Client: The target is a polymerase beta nucleotidyltransferase domain-containing protein from Deinococci.

Target sequence: MRAPEESLREVLARFPQVQAAFLFGSRAEGRARADSDWDLALLLSPEEPDPTLEVLGALVEAGLERVDLVLLHRAPPLLAFLAVKGKPVFLREGFDLGSYVSRVAREWWDTEPLLRVQREALKRRWLDPS

Starting minibinder sequence: PPEYVKKGQELMDAINNPKSLEEFTELAQQLADHLKGLTKAEAMETMDSLNDVDQWTLFDILWEENPDLYEELDSIMDKTYSVD

Folding the sequences together gives this model.
Amino acid sequence: MRAPEESLREVLARFPQVQAAFLFGSRAEGRARADSDWDLALLLSPEEPDPTLEVLGALVEAGLERVDLVLLHRAPPLLAFLAVKGKPVFLREGFDLGSYVSRVAREWWDTEPLLRVQREALKRRWLDPS
Amino acid sequence: PPEYVKKGQELMDAINNPKSLEEFTELAQQLADHLKGLTKAEAMETMDSLNDVDQWTLFDILWEENPDLYEELDSIMDKTYSVD
Repeated sequence: MRAPEESLREVLARFPQVQAAFLFGSRAEGRARADSDWDLALLLSPEEPDPTLEVLGALVEAGLERVDLVLLHRAPPLLAFLAVKGKPVFLREGFDLGSYVSRVAREWWDTEPLLRVQREALKRRWLDPS
Repeated sequence: PPEYVKKGQELMDAINNPKSLEEFTELAQQLADHLKGLTKAEAMETMDSLNDVDQWTLFDILWEENPDLYEELDSIMDKTYSVD
């Protein structure tokens, strides 16, 4: 019997536009139940034509019916950051993941000093709540 | 702005001024519950209205302090911005 992640990889491999795919949530953490949703993000090249219906159809045929699909080129930068922190489930041979991560990290670096200040301010309030 | 957007904004403002880790966690859970009660379009409108640094800060703190709630909000983000 084939594991669901293996079935996912086999489906995605059939779509040349799909360069990488990432899992979010309980599936990425290994705590998913059998009926948990598949929170999946796709990195496409080329971005057109939109392969969504074909990909979802193939996933349903493979028994993966509860899929929430995100196209990374249409997502807010925060979601791309969340995706690269998730679990890569598919990487097409020759795909330069490092270059993609670097582009996402550039957005992070522009905001990281503000995040650090805000995070430390909130934690200080917890240590001295009065 | 619609009431559901105002509620999300009020919750995020409260999350940025908590009295304790317990209160921060309660408020973050309330934000997650609020977003789950909305349609996809309403949730997207609400999240789009929230300050980007506040959202990044929320996820950054939850990553360290409450992985389960991080995962819940992470899943809400994916569902909200998923394609039709």

Consultant: Every structure and binding effect discussed here is inferred by computation, not observed in an experiment.

Client: In the first trial, what does W to E at position 63 of the binder do?

Consultant: It scores far below the starting design, which remains the current lead. W63, in binder helix 4, lies against target K85. Glutamate might seem a natural partner for lysine, but the variant cannot be placed reliably on the target, so there are no new contacts to explain the drop.

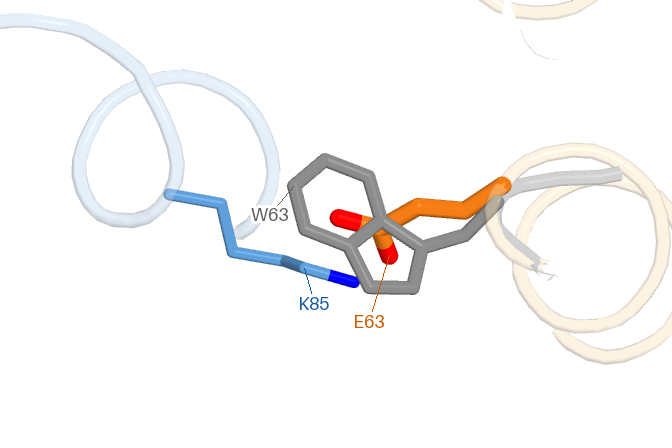
W to E at position 63, overlaid on the earlier pose near target K85, with the old side chain gray, the new one orange and the target blue. Here and below, any dashes link polar atoms that lie close in one sampled model; the text counts only contacts that most of the models share.

Client: What about D to V at position 74?

Consultant: That gives a better predicted binder, which becomes the current lead. The aspartate in helix 5 touches target F24 and hydrogen-bonds to the backbone of target G25. Valine gives up the bond, keeps the F24 contact and adds target L82, suggesting that this hydrophobic patch suits a nonpolar side chain.

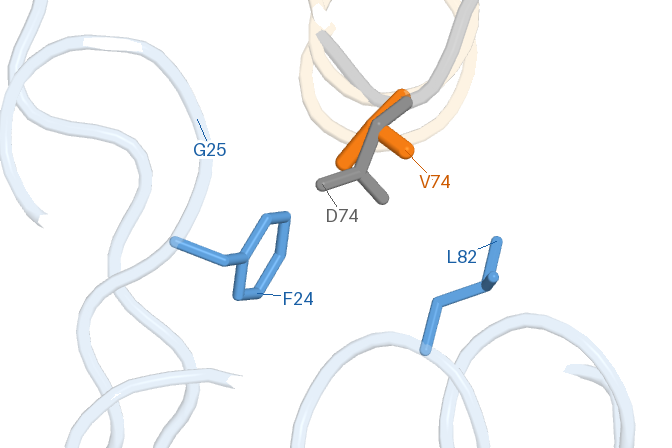
D to V at position 74, with target F24, G25 and L82.

Client: And Y to V at position 81?

Consultant: The calculation strongly disfavors it. Y81, in helix 5, rests on target P76 and L79, whereas the valine variant has no dependable binding arrangement. Valine may be too short to replace the ring, so tyrosine stays.

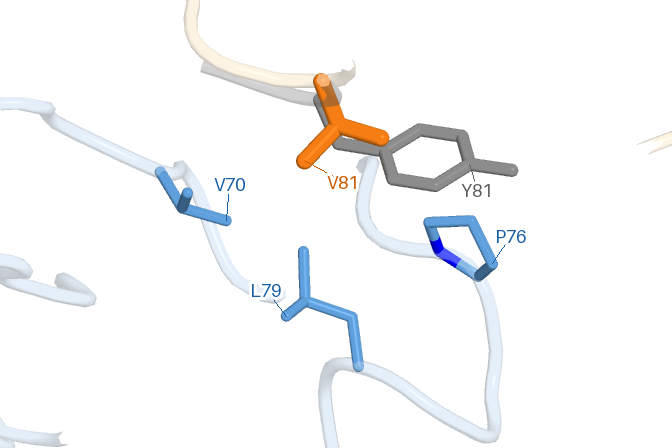
Y to V at position 81, with target V70, P76 and L79.

Client: How does P to S at position 18 fare?

Consultant: It scores far above the current lead and is carried forward with V74. The loop proline sits against target L122 and W126; serine instead hydrogen-bonds to W126 through both backbone and side chain. Elsewhere, binder W56, D60 and I61 gain contacts with target T111, L115 and W126, respectively. A more flexible, polar loop may let helix 4 settle more closely.

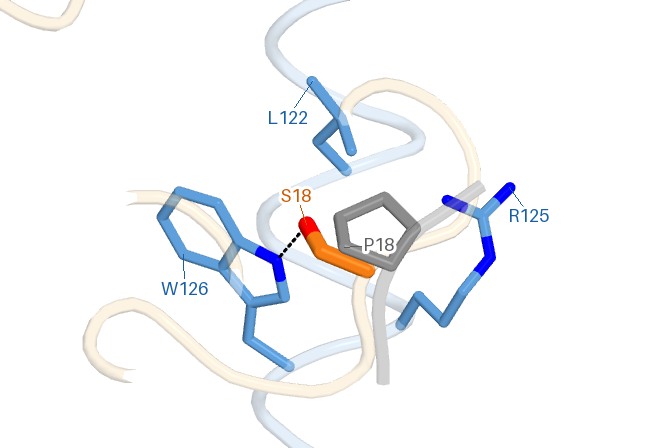
P to S at position 18, with target L122, R125 and W126.

Client: What happens with Y to I at position 81?

Consultant: This is a much poorer predicted binder and is set aside. As with valine, no trustworthy pose replaces the one with tyrosine on target P76 and L79. Hydrophobic character alone seems insufficient here.

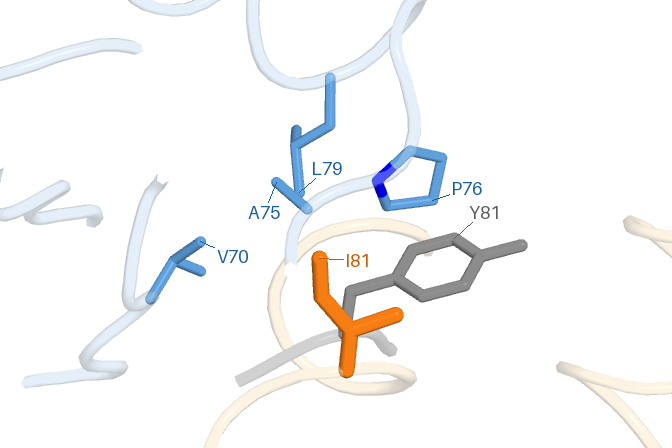
Y to I at position 81, with target V70, A75, P76 and L79.

Client: How about T to Y at position 57?

Consultant: It scores far below the current lead. T57, in helix 4, meets target Q118, while tyrosine reaches target R119 and L122 instead. Binder N16 and D54 lose their hydrogen bonds to Q118, and binder V53 leaves target L114. The bulky ring probably disturbs a closely fitted region.

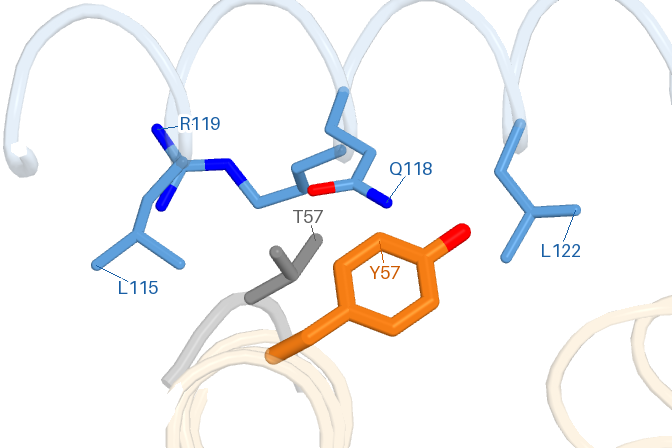
T to Y at position 57, with target L115, Q118, R119 and L122.

Client: And Q to Y at position 55?

Consultant: That swap is heavily disfavored by the calculation. Either residue touches target L78 from helix 4, but contacts shift elsewhere. Binder W63 and Y70 part from target K85 and L82, and target R31 loses its salt bridge with binder D68 while gaining contact with binder E71. Accommodating the ring may alter how the binder sits.

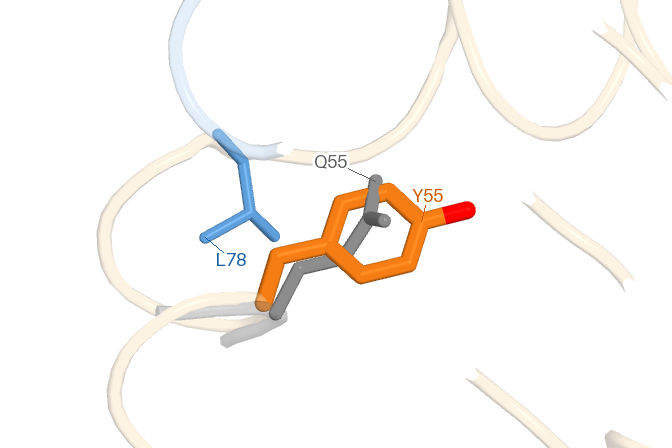
Q to Y at position 55, with target L78.

Client: What does D to I at position 78 do?

Consultant: The calculation favors it, and it joins S18 and V74 in the current lead. Both side chains reach from helix 5 to target F24, D39 and D68, but aspartate puts a negative charge beside those acidic residues. Isoleucine presumably relieves the repulsion. The gain comes even though binder W63, Y70 and E71 lose contact with target K85, L82 and G25, respectively.

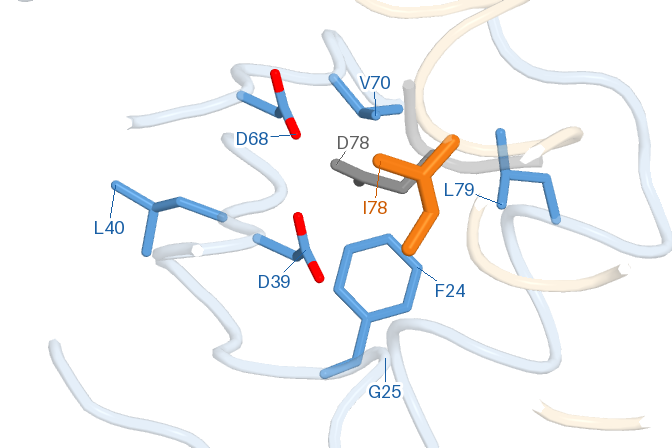
D to I at position 78, with target residues including F24, D39 and D68.

Client: Where does N to M at position 16 land?

Consultant: It scores about level with the current lead and is not kept. In helix 1, methionine replaces asparagine's hydrogen bond to target Q118 with packing and retains the backbone bond to target R125. Binder T57 gains a hydrogen bond to Q118, which may compensate.

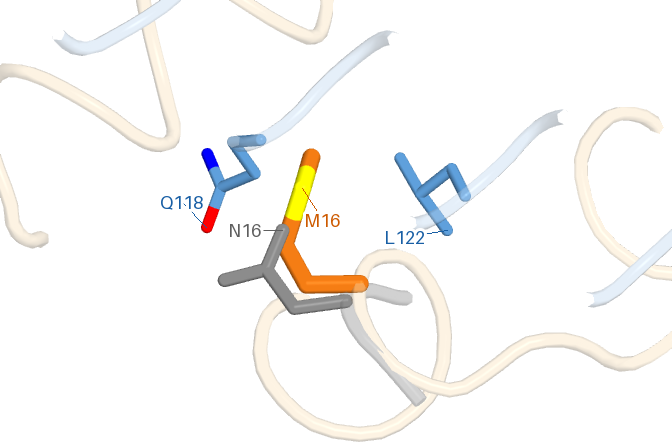
N to M at position 16, with target Q118 and L122.

Client: What about E to D at position 71?

Consultant: Predicted binding is essentially unchanged, so glutamate stays. E71, in helix 5, only grazes target S26, while aspartate forms a salt bridge with target R31. Such pairs often add little when water competes for the charges.

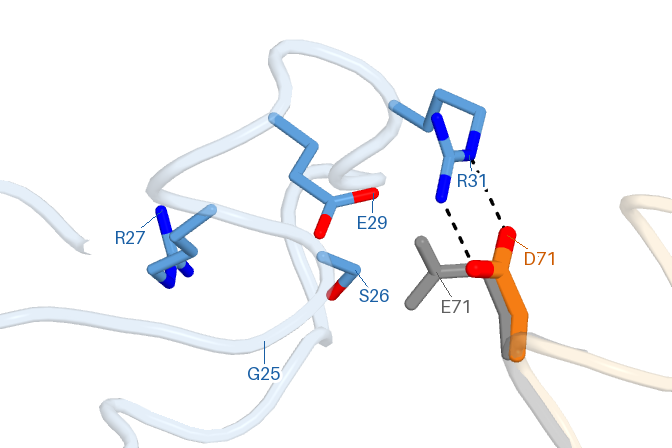
E to D at position 71, with the target stretch including S26 and R31.

Client: And N to Q at position 17?

Consultant: The calculation has no real preference, and the current lead stands. Both amides make only glancing contact with target R125 from helix 1, so the added length seems to offer nothing.

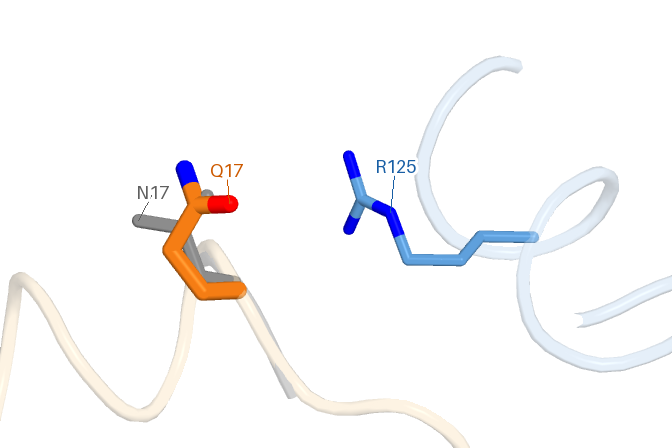
N to Q at position 17, with target R125.

Client: How does the trial of Q to R at position 55 turn out?

Consultant: It yields a poorer predicted binder. Glutamine now just brushes target L78, and arginine brushes target P76 and L78. These faint contacts hardly explain the loss, though both arginine and tyrosine suggest that extra size is unwelcome here.

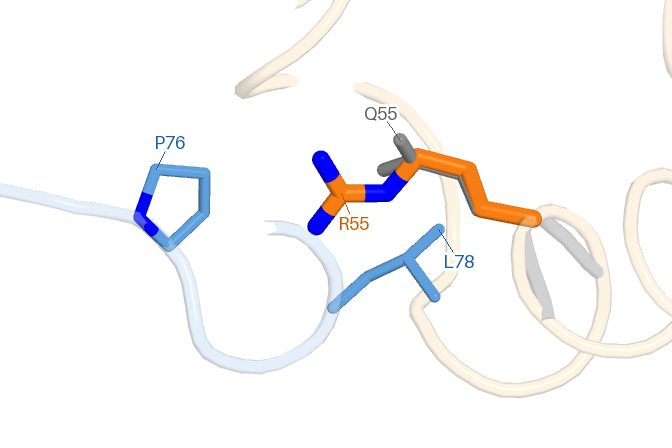
Q to R at position 55, with target P76 and L78.

Client: What follows from S to Y at position 82?

Consultant: The variant scores far below the current lead. This residue, in the binder's terminal loop, lies against target D68 either way, but with tyrosine, binder I78 loses its own contact with that aspartate. The ring may crowd the end of helix 5.

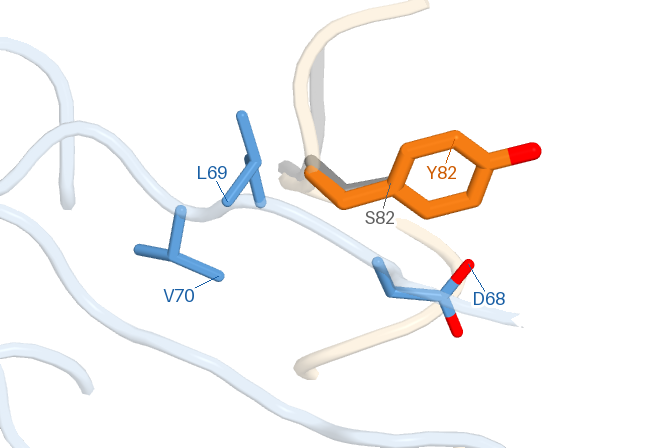
S to Y at position 82, with target D68, L69 and V70.

Client: And E to W at position 71?

Consultant: It is neither favored nor disfavored, and is not adopted. Tryptophan spreads over target G25, E29 and R31, where glutamate only skims target S26. Covering more of this largely polar surface appears to earn little.

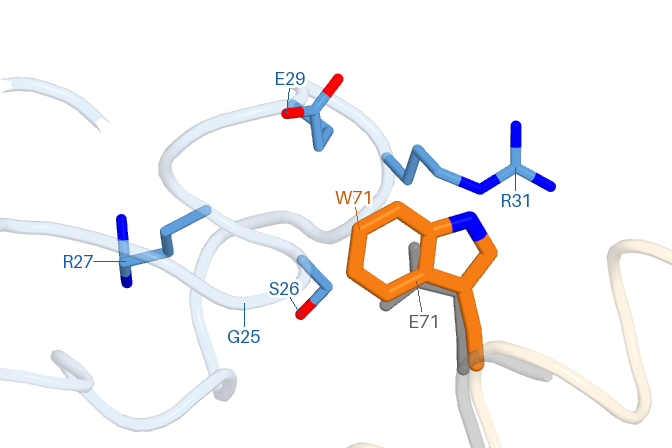
E to W at position 71, with target G25, S26, R27, E29 and R31.

Client: How about N to W at position 16?

Consultant: It scores about the same, so asparagine remains. Tryptophan trades the hydrogen bonds to target Q118 and R125 for packing against Q118 and L122. Binder F24 also reaches target L122, and binder T57 gains contact with target L115 and a bond to Q118, while binder I61 leaves target W126. The gains and losses may cancel.

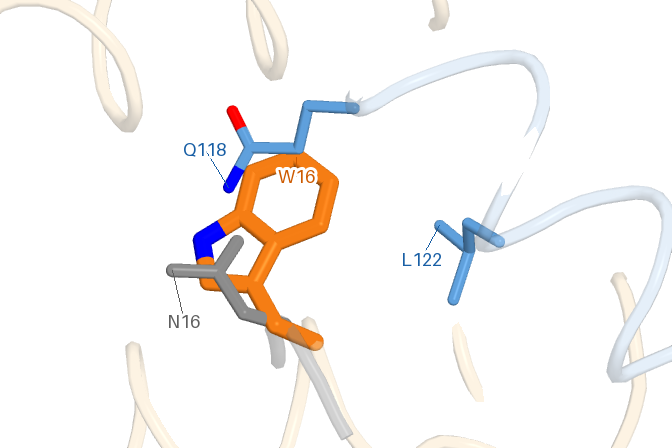
N to W at position 16, with target Q118 and L122.

Client: What does K to Q at position 19 change?

Consultant: Very little in predicted binding, and the current lead holds. The loop lysine lightly touches target R125, W126 and P129. Glutamine sits more fully against R125, and binder V74 regains contact with target L82, without evident benefit.

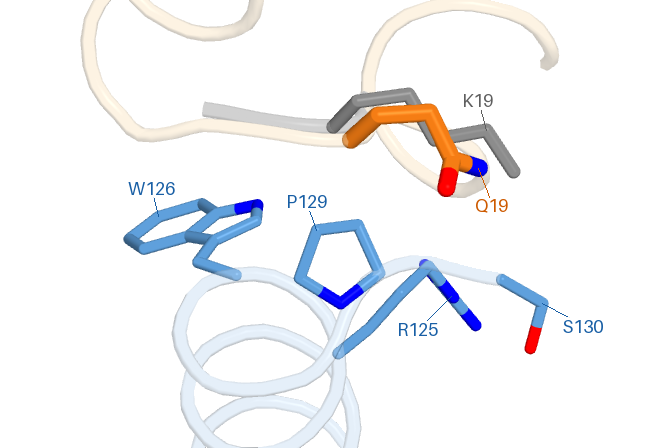
K to Q at position 19, with target R125, W126, P129 and S130.

Client: And S to T at position 18?

Consultant: The two score about equally, and serine is retained. Threonine makes the same backbone and side-chain hydrogen bonds to target W126, consistent with either small hydroxyl residue serving this loop.

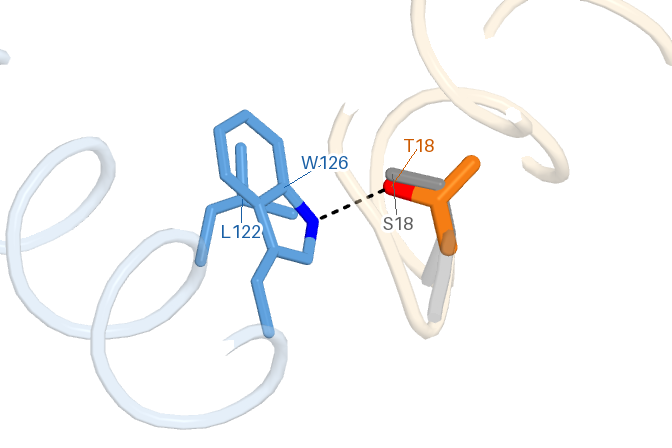
S to T at position 18, with target L122 and W126.

Client: How does E to Q at position 71 compare?

Consultant: It is on a par with the current lead and is not carried forward. Glutamine leans on target R31 in place of the faint contact with target S26. With acidic, aromatic and amide residues scoring alike, this position seems to contribute little.

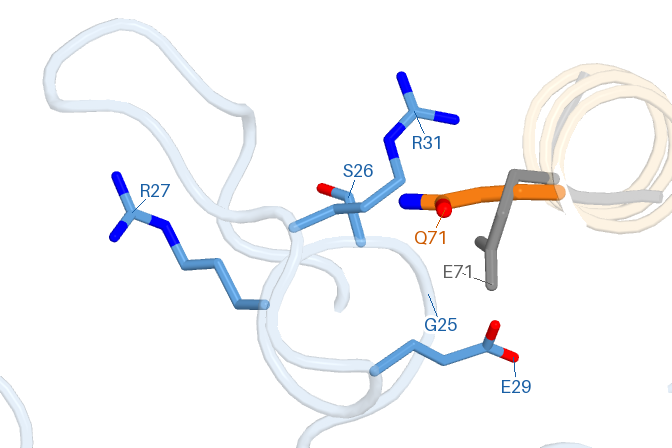
E to Q at position 71, with the target stretch including S26 and R31.

Client: What about Y to N at position 81?

Consultant: That is a far poorer predicted binder, so tyrosine stays. Asparagine still touches target P76 and L79, so the contact partners alone do not explain it. Taken with valine and isoleucine, it suggests that this patch needs a broad aromatic surface.

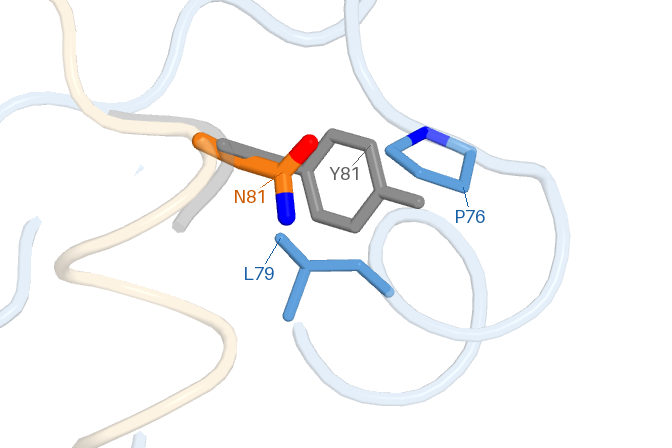
Y to N at position 81, with target P76 and L79.

Client: Which design is best overall?

Consultant: The one combining P to S at position 18, D to V at position 74 and D to I at position 78. It scores far above the start, and its interface is predicted with confidence.

Final sequence: PPEYVKKGQELMDAINNSKSLEEFTELAQQLADHLKGLTKAEAMETMDSLNDVDQWTLFDILWEENPDLYEELVSIMIKTYSVD

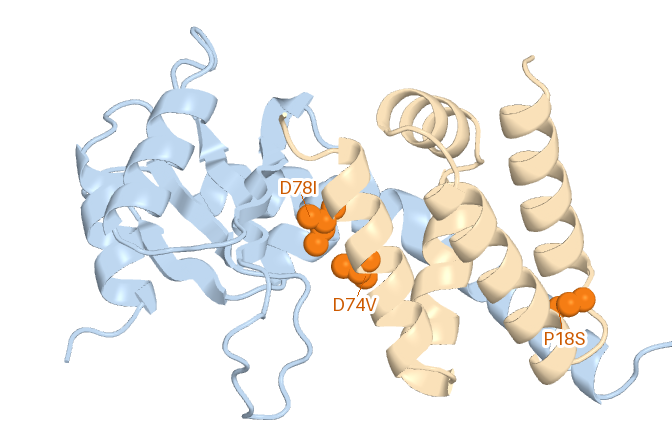
The whole final complex, with the target pale blue, the binder pale orange and side chains that differ from the start as orange spheres.

Client: So what does this target want from a binder?

Consultant: The predictions favor large nonpolar side chains over the target surface from P76 to L82, supplied by binder W56, F59, M77 and Y81, with W56 also reaching target W108, T111 and L115. Of these, only position 81 is varied, and tyrosine far outscores each replacement. They also favor a small hydroxyl residue at 18 for target W126, and nonpolar residues over aspartate at 74 and 78, the latter beside target D39 and D68.

Other modelled contacts are untested by swaps. Binder D54 hydrogen-bonds to target Q118, binder D60 pairs with target R119, and binder K79 pairs with target D37 and D68. Binder L21 and F24 rest against target W126, and binder V83 bonds backbone to backbone with target L69.

The calculation tolerates the swaps tried at binder positions 16, 17, 19 and 71 without rewarding them. It favors keeping tryptophan over glutamate at 63, and avoiding added bulk at 55, 57 and 82, where tyrosine appears to displace contacts elsewhere in the interface.